# Substitutions in an antibody Fv designed against an ATP synthase delta/epsilon domain

The starting design was an antibody Fv modelled against the strands of an ATP synthase F1 complex delta/epsilon subunit N-terminal domain-containing protein from the Parcubacteria group.

Target: MLRLIVAQVDKTLFEGEITQVTCPGEMGDLTVLSHHAPLVTPLRAGELKIVDHEGVETYIKVTGGILEVGSNTATILL

Starting design: VH: QVKLVQSGAEVKKPGASVKVSCKASGYTFTDYLIAWVRQAPGQGLEWIGEIDPEDGDTNYAQKFQGRATMTADTSTSTVYMELSSLRSEDTAVYYCARVRKGREIMGVWGQGTTVTVSS VL: DIQMTQSPSSLSASVGDRVTITCQASQDNGAYVNWYQQKPGKAPKLLIYYDQLRLSGVPSRFSGSGSGTDYTFTISSLQPEDIATYYCQQYDNNVWTFGGGTKVEIK

Folding the sequences together gives this model.
Amino acid sequence: MLRLIVAQVDKTLFEGEITQVTCPGEMGDLTVLSHHAPLVTPLRAGELKIVDHEGVETYIKVTGGILEVGSNTATILL
Amino acid sequence: QVKLVQSGAEVKKPGASVKVSCKASGYTFTDYLIAWVRQAPGQGLEWIGEIDPEDGDTNYAQKFQGRATMTADTSTSTVYMELSSLRSEDTAVYYCARVRKGREIMGVWGQGTTVTVSS
Amino acid sequence: DIQMTQSPSSLSASVGDRVTITCQASQDNGAYVNWYQQKPGKAPKLLIYYDQLRLSGVPSRFSGSGSGTDYTFTISSLQPEDIATYYCQQYDNNVWTFGGGTKVEIK
């Protein structure tokens, strides 16, 4: 399981356990699963695709931001 | 493939009861709750209650407490909603909906059952 | 007990218009808002949950936003197939509460 936080300055948009998140990286889409190697990368405009721990697929529109992957965590600051 | 199929239309007199069925298929019946929502003609959506088919635990809206009774039959993957002491304002389309445990979303809906209460 | 006040109750717009529907909760309990579409004669369909999570298969012109007590649902470019009634909804303290609905028509 992977813990995901998606936030902007004044609001948390999502926080919870997920199976994967697919992000619009500047070099192309990237998918983060549990045990993904650490990284920090800027995001371009697009959509986040979130698959929660029960398999439900959803989307959040983004205009940019920063993805940070740590120890079984992913943080997206918009 | 996930489907909820409801019983057919009912016409009832005031004071009677109605029992509507909701047969589930395409998933593990006891893994999800079933909620009931009604809609009077030209009106909005009104929640009645929900049942957990795994243990039969129920939760009713205050307005329907004492009049609504929900049961589940795991052998047929069917939920029933019975509404007693019917009045003309109970005329509505009654929907069942599948609810993910802990998620509070109604993702899959039955086709609806029209109940008409008239003298 | 939460009350959900949805406005407007109806609206008429042209194809291609941006449509905005609002939903106001009677108090801020930290609960999320979900949005449903109901076409005439059909069961409701969930489009947006947790304020702004758009389900797979729902067109990208549909979006949700908001926080606290004030929430919005937006259709960025209205299409003929979007004629429907839209409902907001919260689940809080074991109670499901729907807004009164917004009927959207094409002018």
């Amino acid at each position: 399981m992977l813990r995901l936080i998606v936030a902007q300055v004044d609001k948390t948009l999502f926080e919870g356990e997920i199976t994967q998140v697919t992000c619009p990286g500047e070099m192309g889409d990237l998918t983060v699963l549990s045990h993904h190697a650490p990284l920090v990368t800027p995001l371009r405009a697009g959509e986040l695709k979130i698959v929660d721990h029960e398999g439900v697929e959803t989307y959040i529109k983004v205009t940019g931001g920063i993805l940070e992957v740590g120890s079984n965590t992913a943080t997206i600051l918009l | 493939q996930v489907k909820l199929v409801q019983s057919g239309a009912e016409v009832k007199k005031p004071g009677a009861s109605v029992k509507v069925s909701c047969k589930a298929s395409g998933y593990t019946f006891t893994d999800y709750l079933i909620a009931w929502v009604r809609q009077a003609p030209g009106q909005g959506l009104e929640w009645i209650g929900e049942i957990d088919p795994e243990d039969g635990d129920t939760n009713y809206a205050q307005k329907f407490q004492g009049r609504a009774t929900m049961t589940a039959d795991t052998s047929t993957s069917t939920v029933y909603m019975e509404l007693s002491s019917l009045r003309s304002e109970d005329t509505a389309v009654y929907y069942c909906a599948r609810v993910r445990k802990g998620r509070e979303i109604m993702g899959v809906w039955g086709q609806g059952t029209t109940v008409t209460v008239s003298s | 007990d939460i009350q959900m006040t949805q406005s407007p109750s109806s609206l008429s717009a042209s194809v291609g218009d941006r449509v905005t529907i609002t939903c106001q909760a009677s108090q801020d309990n930290g609960a999320y808002v979900n949005w449903y579409q109901q076409k005439p004669g059909k069961a409701p369909k969930l489009l947006i949950y947790y304020d702004q999570l758009r389900l797979s298969g729902v067109p990208s012109r549909f979006s949700g936003s908001g926080s606290g007590t004030d929430y919005t649902f937006t259709i960025s470019s209205l299409q003929p197939e979007d004629i429907a009634t839209y409902y907001c909804q919260q689940y809080d303290n074991n109670v499901w509460t729907f807004g009164g609905g917004t009927k959207v028509e094409i002018k």

Light-chain CDR-L2 lay along a target strand, hydrogen-bonding backbone to backbone with E57 and Y59 and covering F14, T58 and I60. The light chain also formed salt bridges with target K11 and E47, while heavy-chain R100 and R103 paired with target D52 and E54. Numbering is sequential along each chain.

All structures and effects on binding were computed by a prediction model, and none was measured.

## 1. Light-chain Y49F/L53T/S56H

Framework Y49 rested on target T58; in CDR-L2, L53 covered target F14, T58 and I60, and S56 bonded to the target backbone at E57. With all three replaced, computed binding went down sharply. No reliable pose emerged, and no single substitution could be blamed.

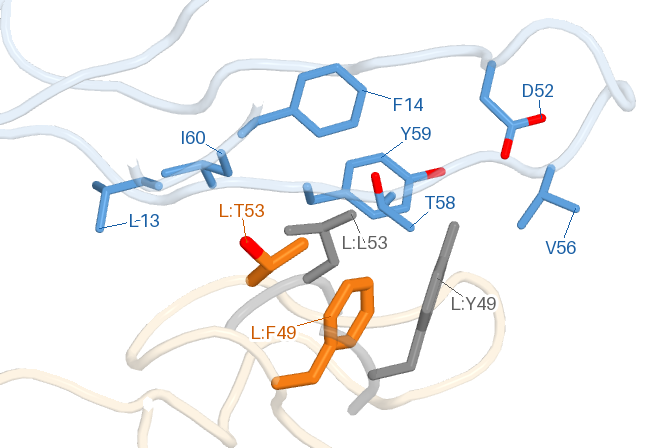
Light-chain L53T and Y49F near target F14, T58 and I60, with old side chains gray, new ones orange and target residues blue. In every panel, a dashed line is a polar contact in that particular model; some don't hold up in repeat predictions, and the text doesn't count them.

## 2. Light-chain S56E

S56, which lay against target E57, was changed alone to glutamate. Computed binding fell steeply, and the Fv could not be placed with confidence. A longer side chain may fit poorly at this backbone pairing, with repulsion from target E57 a possible added cost.

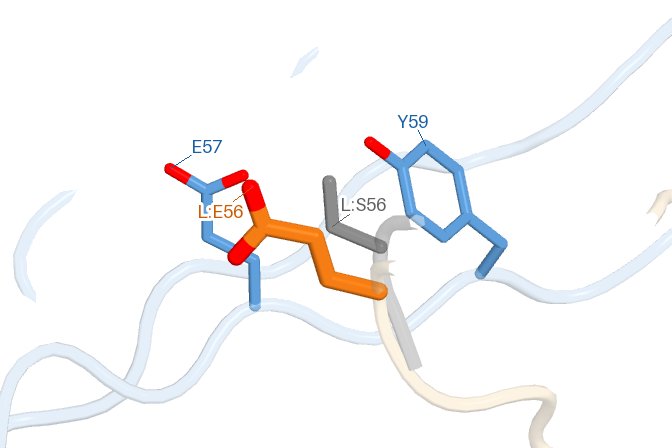
Light-chain S56E beside target E57 and Y59.

## 3. Light-chain R54Y

R54 in CDR-L2 formed a salt bridge with target E47 and lay against target Y59, sharing a backbone hydrogen bond. Tyrosine sent computed binding far down and left the pose uncertain. It removed the positive charge, but the difficulty may have been fitting a rigid ring beside the paired backbones.

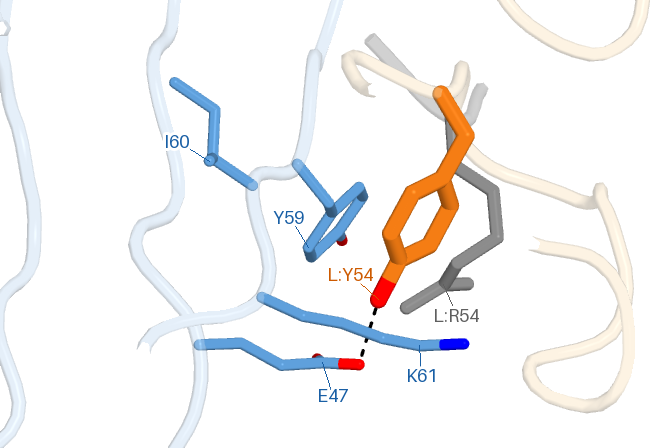
Light-chain R54Y near target E47, Y59 and K61.

## 4. Heavy-chain G107L

G107 in CDR-H3 had no consistent target contact. With leucine, computed binding went up, and this variant became the parent. The leucine only grazed target V56, while light-chain L55 gained contact with target T58, suggesting that the added hydrophobic bulk helped partly by settling the neighboring loop.

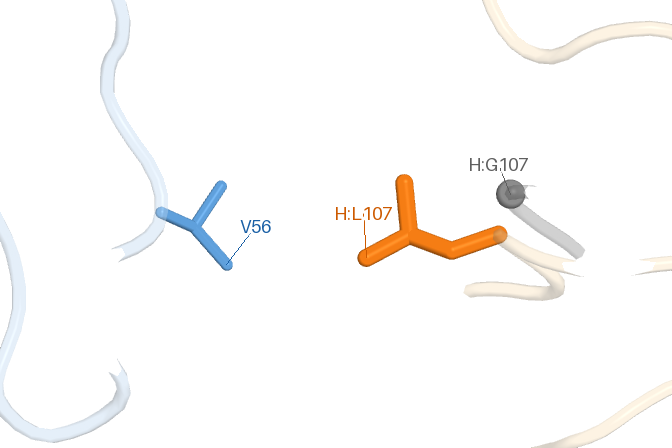
Heavy-chain G107L beside target V56.

## 5. Light-chain S56Y

Tyrosine replaced the serine that paired with the backbone of target E57. Computed binding dropped substantially. Y56 kept both the hydrogen bond and the packing, so the contacts did not explain the loss, although a preference for a small residue would fit steps 1 and 2 as well.

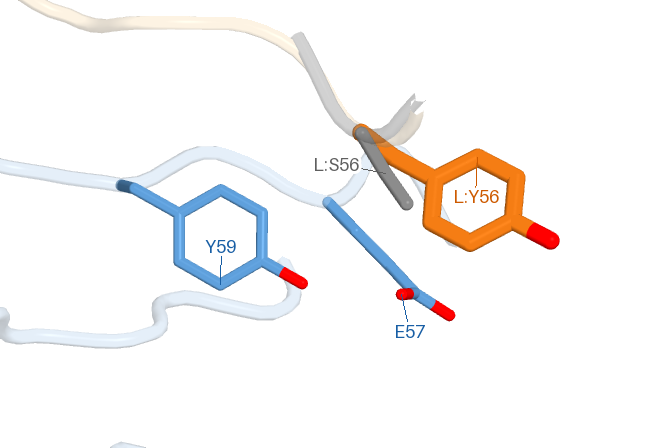
Light-chain S56Y beside target E57 and Y59.

## 6. Heavy-chain Y32W with light-chain Y32S/L55P

Heavy-chain Y32 in CDR-H1 brushed target E54, light-chain Y32 in CDR-L1 brushed target T12, and light-chain L55 rested on target T58. Computed binding went far down, with no dependable pose. Proline may have distorted CDR-L2 between its backbone-paired residues, but its effect was not isolated.

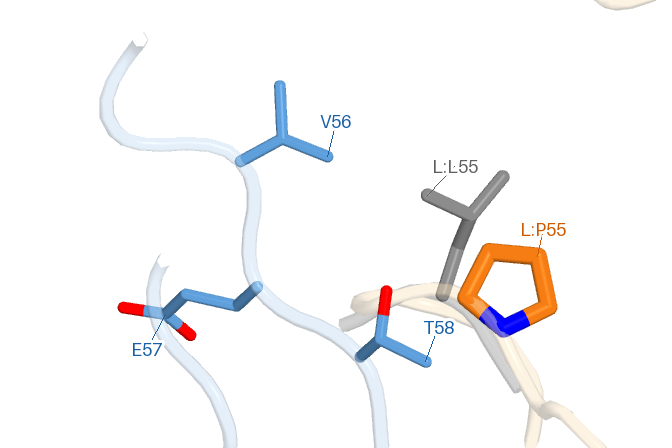
Light-chain L55P near target V56, E57 and T58.

## 7. Heavy-chain R103Y with light-chain L53A/D92Y

In this parent, neither heavy-chain R103 in CDR-H3 nor light-chain D92 in CDR-L3 held a steady target contact, while light-chain L53 covered target F14, T58 and I60. Computed binding rose, and all three substitutions were carried forward.

Heavy-chain Y103 now lay against target F14, light-chain A53 retained only target I60, and light-chain Y92 made no lasting contact. Heavy-chain R98 and L107 engaged target E54 and V56, respectively, and light-chain Y32 bonded to the backbone of target T12. Light-chain Q52, L55 and S60 lost contacts. The aromatic ring plausibly took over F14 as the smaller alanine withdrew, though credit could not be divided.

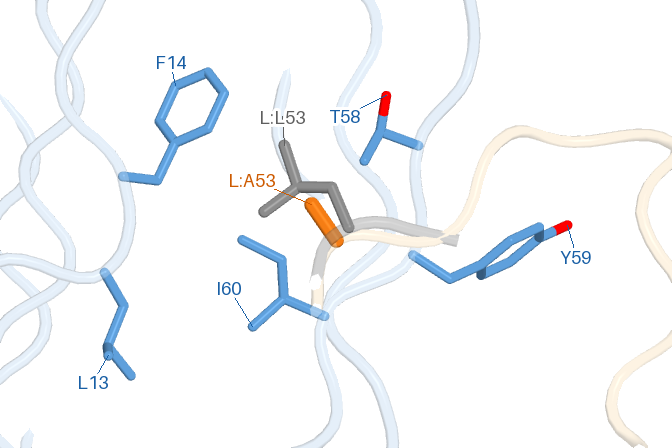
Light-chain L53A near target F14, T58 and I60.

## 8. Light-chain Y32F/Y49F/R54N

Y32 and Y49 hydrogen-bonded to target T12 and T58, respectively, and R54 paired with target E47. A large fall in computed binding followed, and the pose was unresolved. Removing two hydroxyls and a charge together may have cost too many polar interactions.

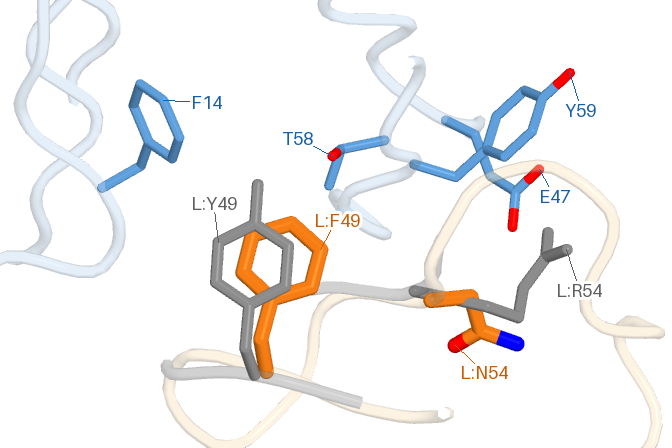
Light-chain Y49F and R54N laid onto the parent's pose, near target F14, E47, T58 and Y59.

## 9. Heavy-chain R100L with light-chain Y32P/R54K

Heavy-chain R100 in CDR-H3 bridged target D52 and E54, while light-chain Y32 engaged target T12 and light-chain R54 engaged target E47 and Y59. Computed binding went down heavily, without a trustworthy pose. Leucine's inability to pair with the acidic patch was one possible cause among the three changes.

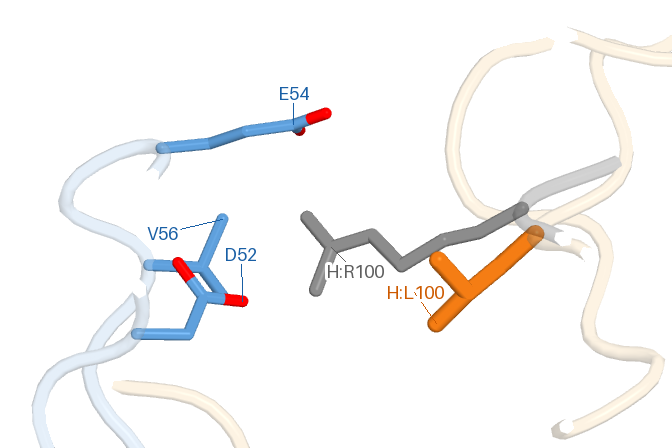
Heavy-chain R100L laid onto the parent's pose, near target D52, E54 and V56.

## 10. Heavy-chain Y103F with light-chain D51W/A53N

Heavy-chain Y103 contacted target F14, light-chain D51 formed a salt bridge with target K11, and light-chain A53 touched target I60. Computed binding fell far below the parent's, and no clear pose was found. Losing the salt bridge or placing a polar amide against isoleucine could each have contributed.

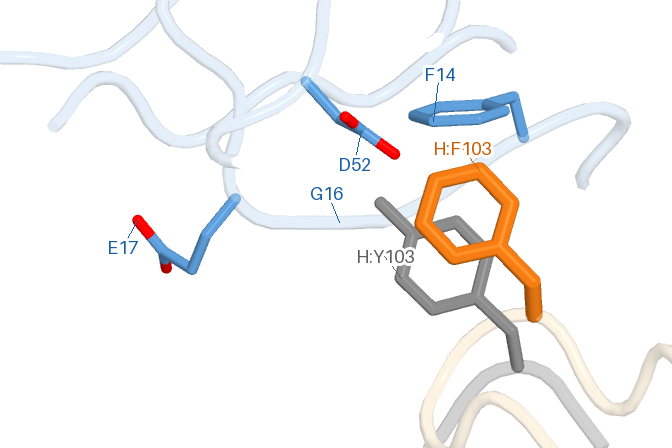
Heavy-chain Y103F overlaid on the parent's pose, near target F14 and D52.

## 11. Heavy-chain R100Y/L107P with light-chain Y50R

Heavy-chain R100 paired with target D52 and E54, heavy-chain L107 met target V56, and light-chain Y50 lay against target F14. The combination drove computed binding sharply down and gave no reliable placement. Lost charge pairing, lost aromatic packing and a proline in CDR-H3 were all plausible causes.

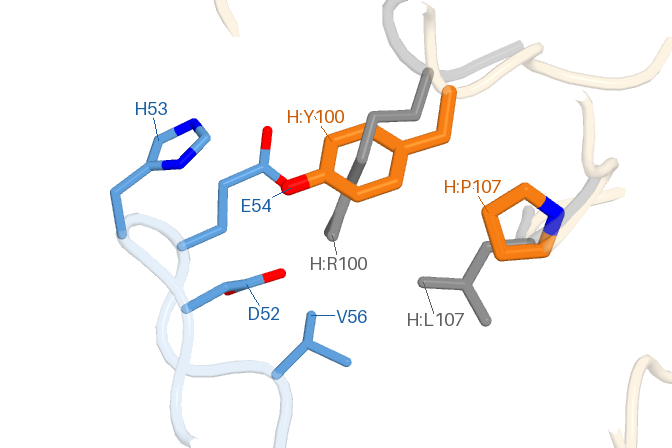
Heavy-chain R100Y and L107P overlaid on the parent's pose, near target D52, E54 and V56.

## 12. Light-chain L55H

L55 in CDR-L2 made only glancing contact with target V56, E57 and T58. With histidine, computed binding went down greatly and the pose became uncertain. Such light contacts did not account for this; leucine may instead have supported the loop's shape, consistent with step 6.

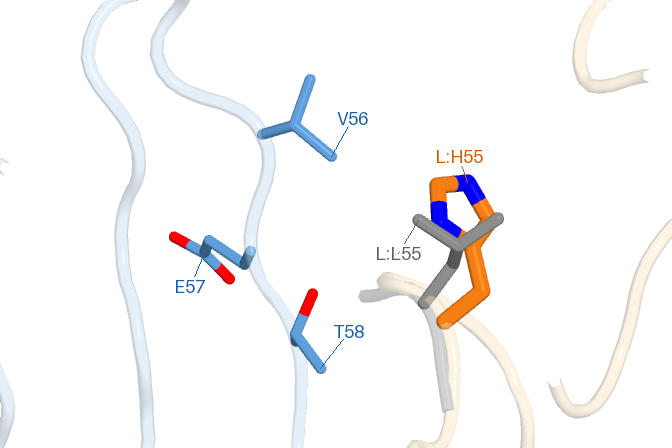
Light-chain L55H near target V56, E57 and T58.

## 13. Heavy-chain G102D

G102 in CDR-H3 had no persistent contact with the target. Aspartate sent computed binding up by a large margin, making this variant the parent.

D102 itself only skimmed target H53. New hydrogen bonds joined heavy-chain Y32 to target H53, heavy-chain Y103 to target D52, and light-chain Y50 to the backbone of target E15, while heavy-chain L107 lost its packing against target V56. Replacing a flexible glycine may have favored a loop shape that positioned the surrounding tyrosines.

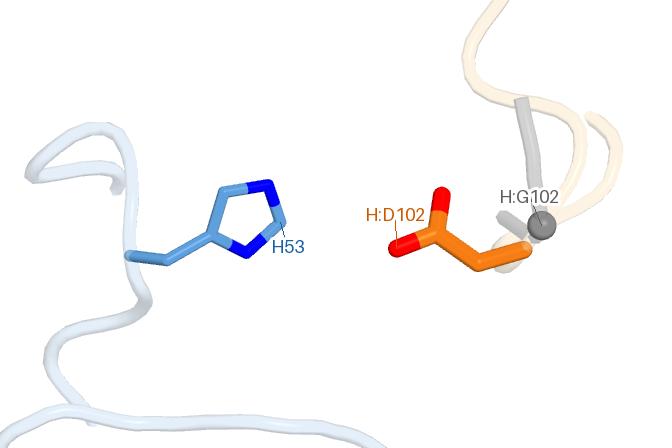
Heavy-chain G102D beside target H53.

## 14. Light-chain Y32L

Y32 hydrogen-bonded to the backbone of target T12. Computed binding went down with leucine, which only brushed target K11, T12 and L13. Light-chain Y50 lost its bond to target E15 and light-chain Q52 its packing against target L13, although heavy-chain L107 regained target V56. Tyrosine's reach and hydroxyl probably helped secure this edge of the interface.

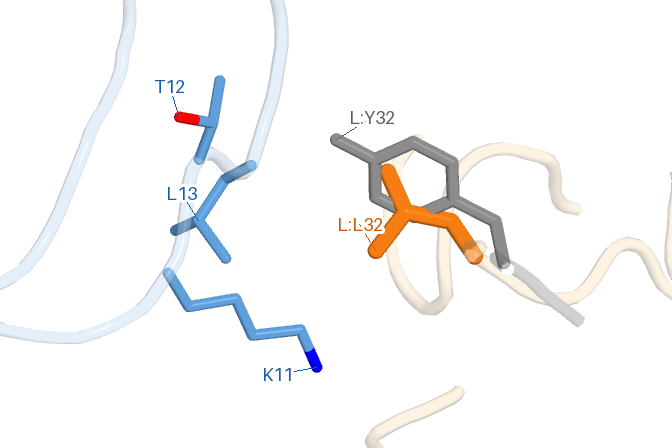
Light-chain Y32L near target K11, T12 and L13.

## 15. Heavy-chain Y32K with light-chain Y49F/R54V

Heavy-chain Y32 hydrogen-bonded to target H53 and E54, light-chain Y49 contacted target F14 and T58, and light-chain R54 engaged target E47 and Y59. Computed binding stayed about level, and the parent was retained.

Heavy-chain K32 formed a salt bridge with target E54. Light-chain F49 kept its packing without the hydrogen bond to target T58, and light-chain V54 kept only the backbone bond to target Y59. The E47 salt bridge was thus dispensable in this combination, perhaps because valine suits a strand-like backbone or because the new salt bridge compensated.

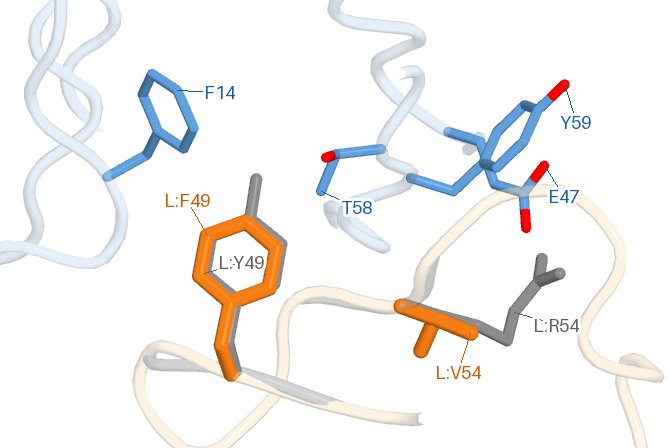
Light-chain R54V and Y49F near target F14, E47, T58 and Y59.

## The resulting design and what the predictions favor

The best design came from step 13 and carried heavy-chain G102D/R103Y/G107L and light-chain L53A/D92Y. Its interface was confidently predicted, and its computed binding was far above that of the start.

Final design: VH: QVKLVQSGAEVKKPGASVKVSCKASGYTFTDYLIAWVRQAPGQGLEWIGEIDPEDGDTNYAQKFQGRATMTADTSTSTVYMELSSLRSEDTAVYYCARVRKDYEIMLVWGQGTTVTVSS VL: DIQMTQSPSSLSASVGDRVTITCQASQDNGAYVNWYQQKPGKAPKLLIYYDQARLSGVPSRFSGSGSGTDYTFTISSLQPEDIATYYCQQYYNNVWTFGGGTKVEIK

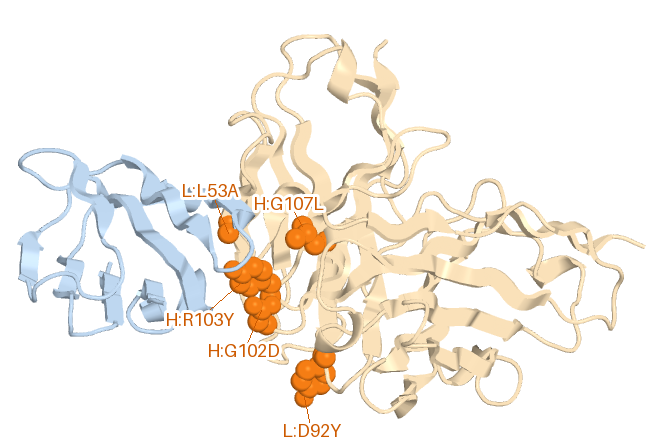
The final complex, with the target pale blue, the binder pale orange and side chains that differ from the start as orange spheres.

The predictions favored a binder that pairs its backbone with target Y59 and E57 through light-chain positions 54 and 56, with a small serine at 56 and leucine at 55. Position 54 suited arginine and accepted valine in one combination. Around target F14, they favored aromatic rings at light-chain 49 and 50 and heavy-chain 103, alongside a small nonpolar residue at light-chain 53 against target I60.

At the edges, the favored design matched charges, with heavy-chain R98 and R100 facing the acidic D52/E54 patch and light-chain D51 facing target K11. Tyrosine at light-chain 32 reached the target backbone, and aspartate at heavy-chain 102 and leucine at 107 outperformed glycine despite little direct contact.

The clearest things to avoid were larger residues at light-chain 56, histidine at 55, tyrosine at 54 and leucine at 32. Prolines in the contacting loops and replacement of heavy-chain R100 or light-chain D51 were also disfavored, although these were tested only alongside other substitutions.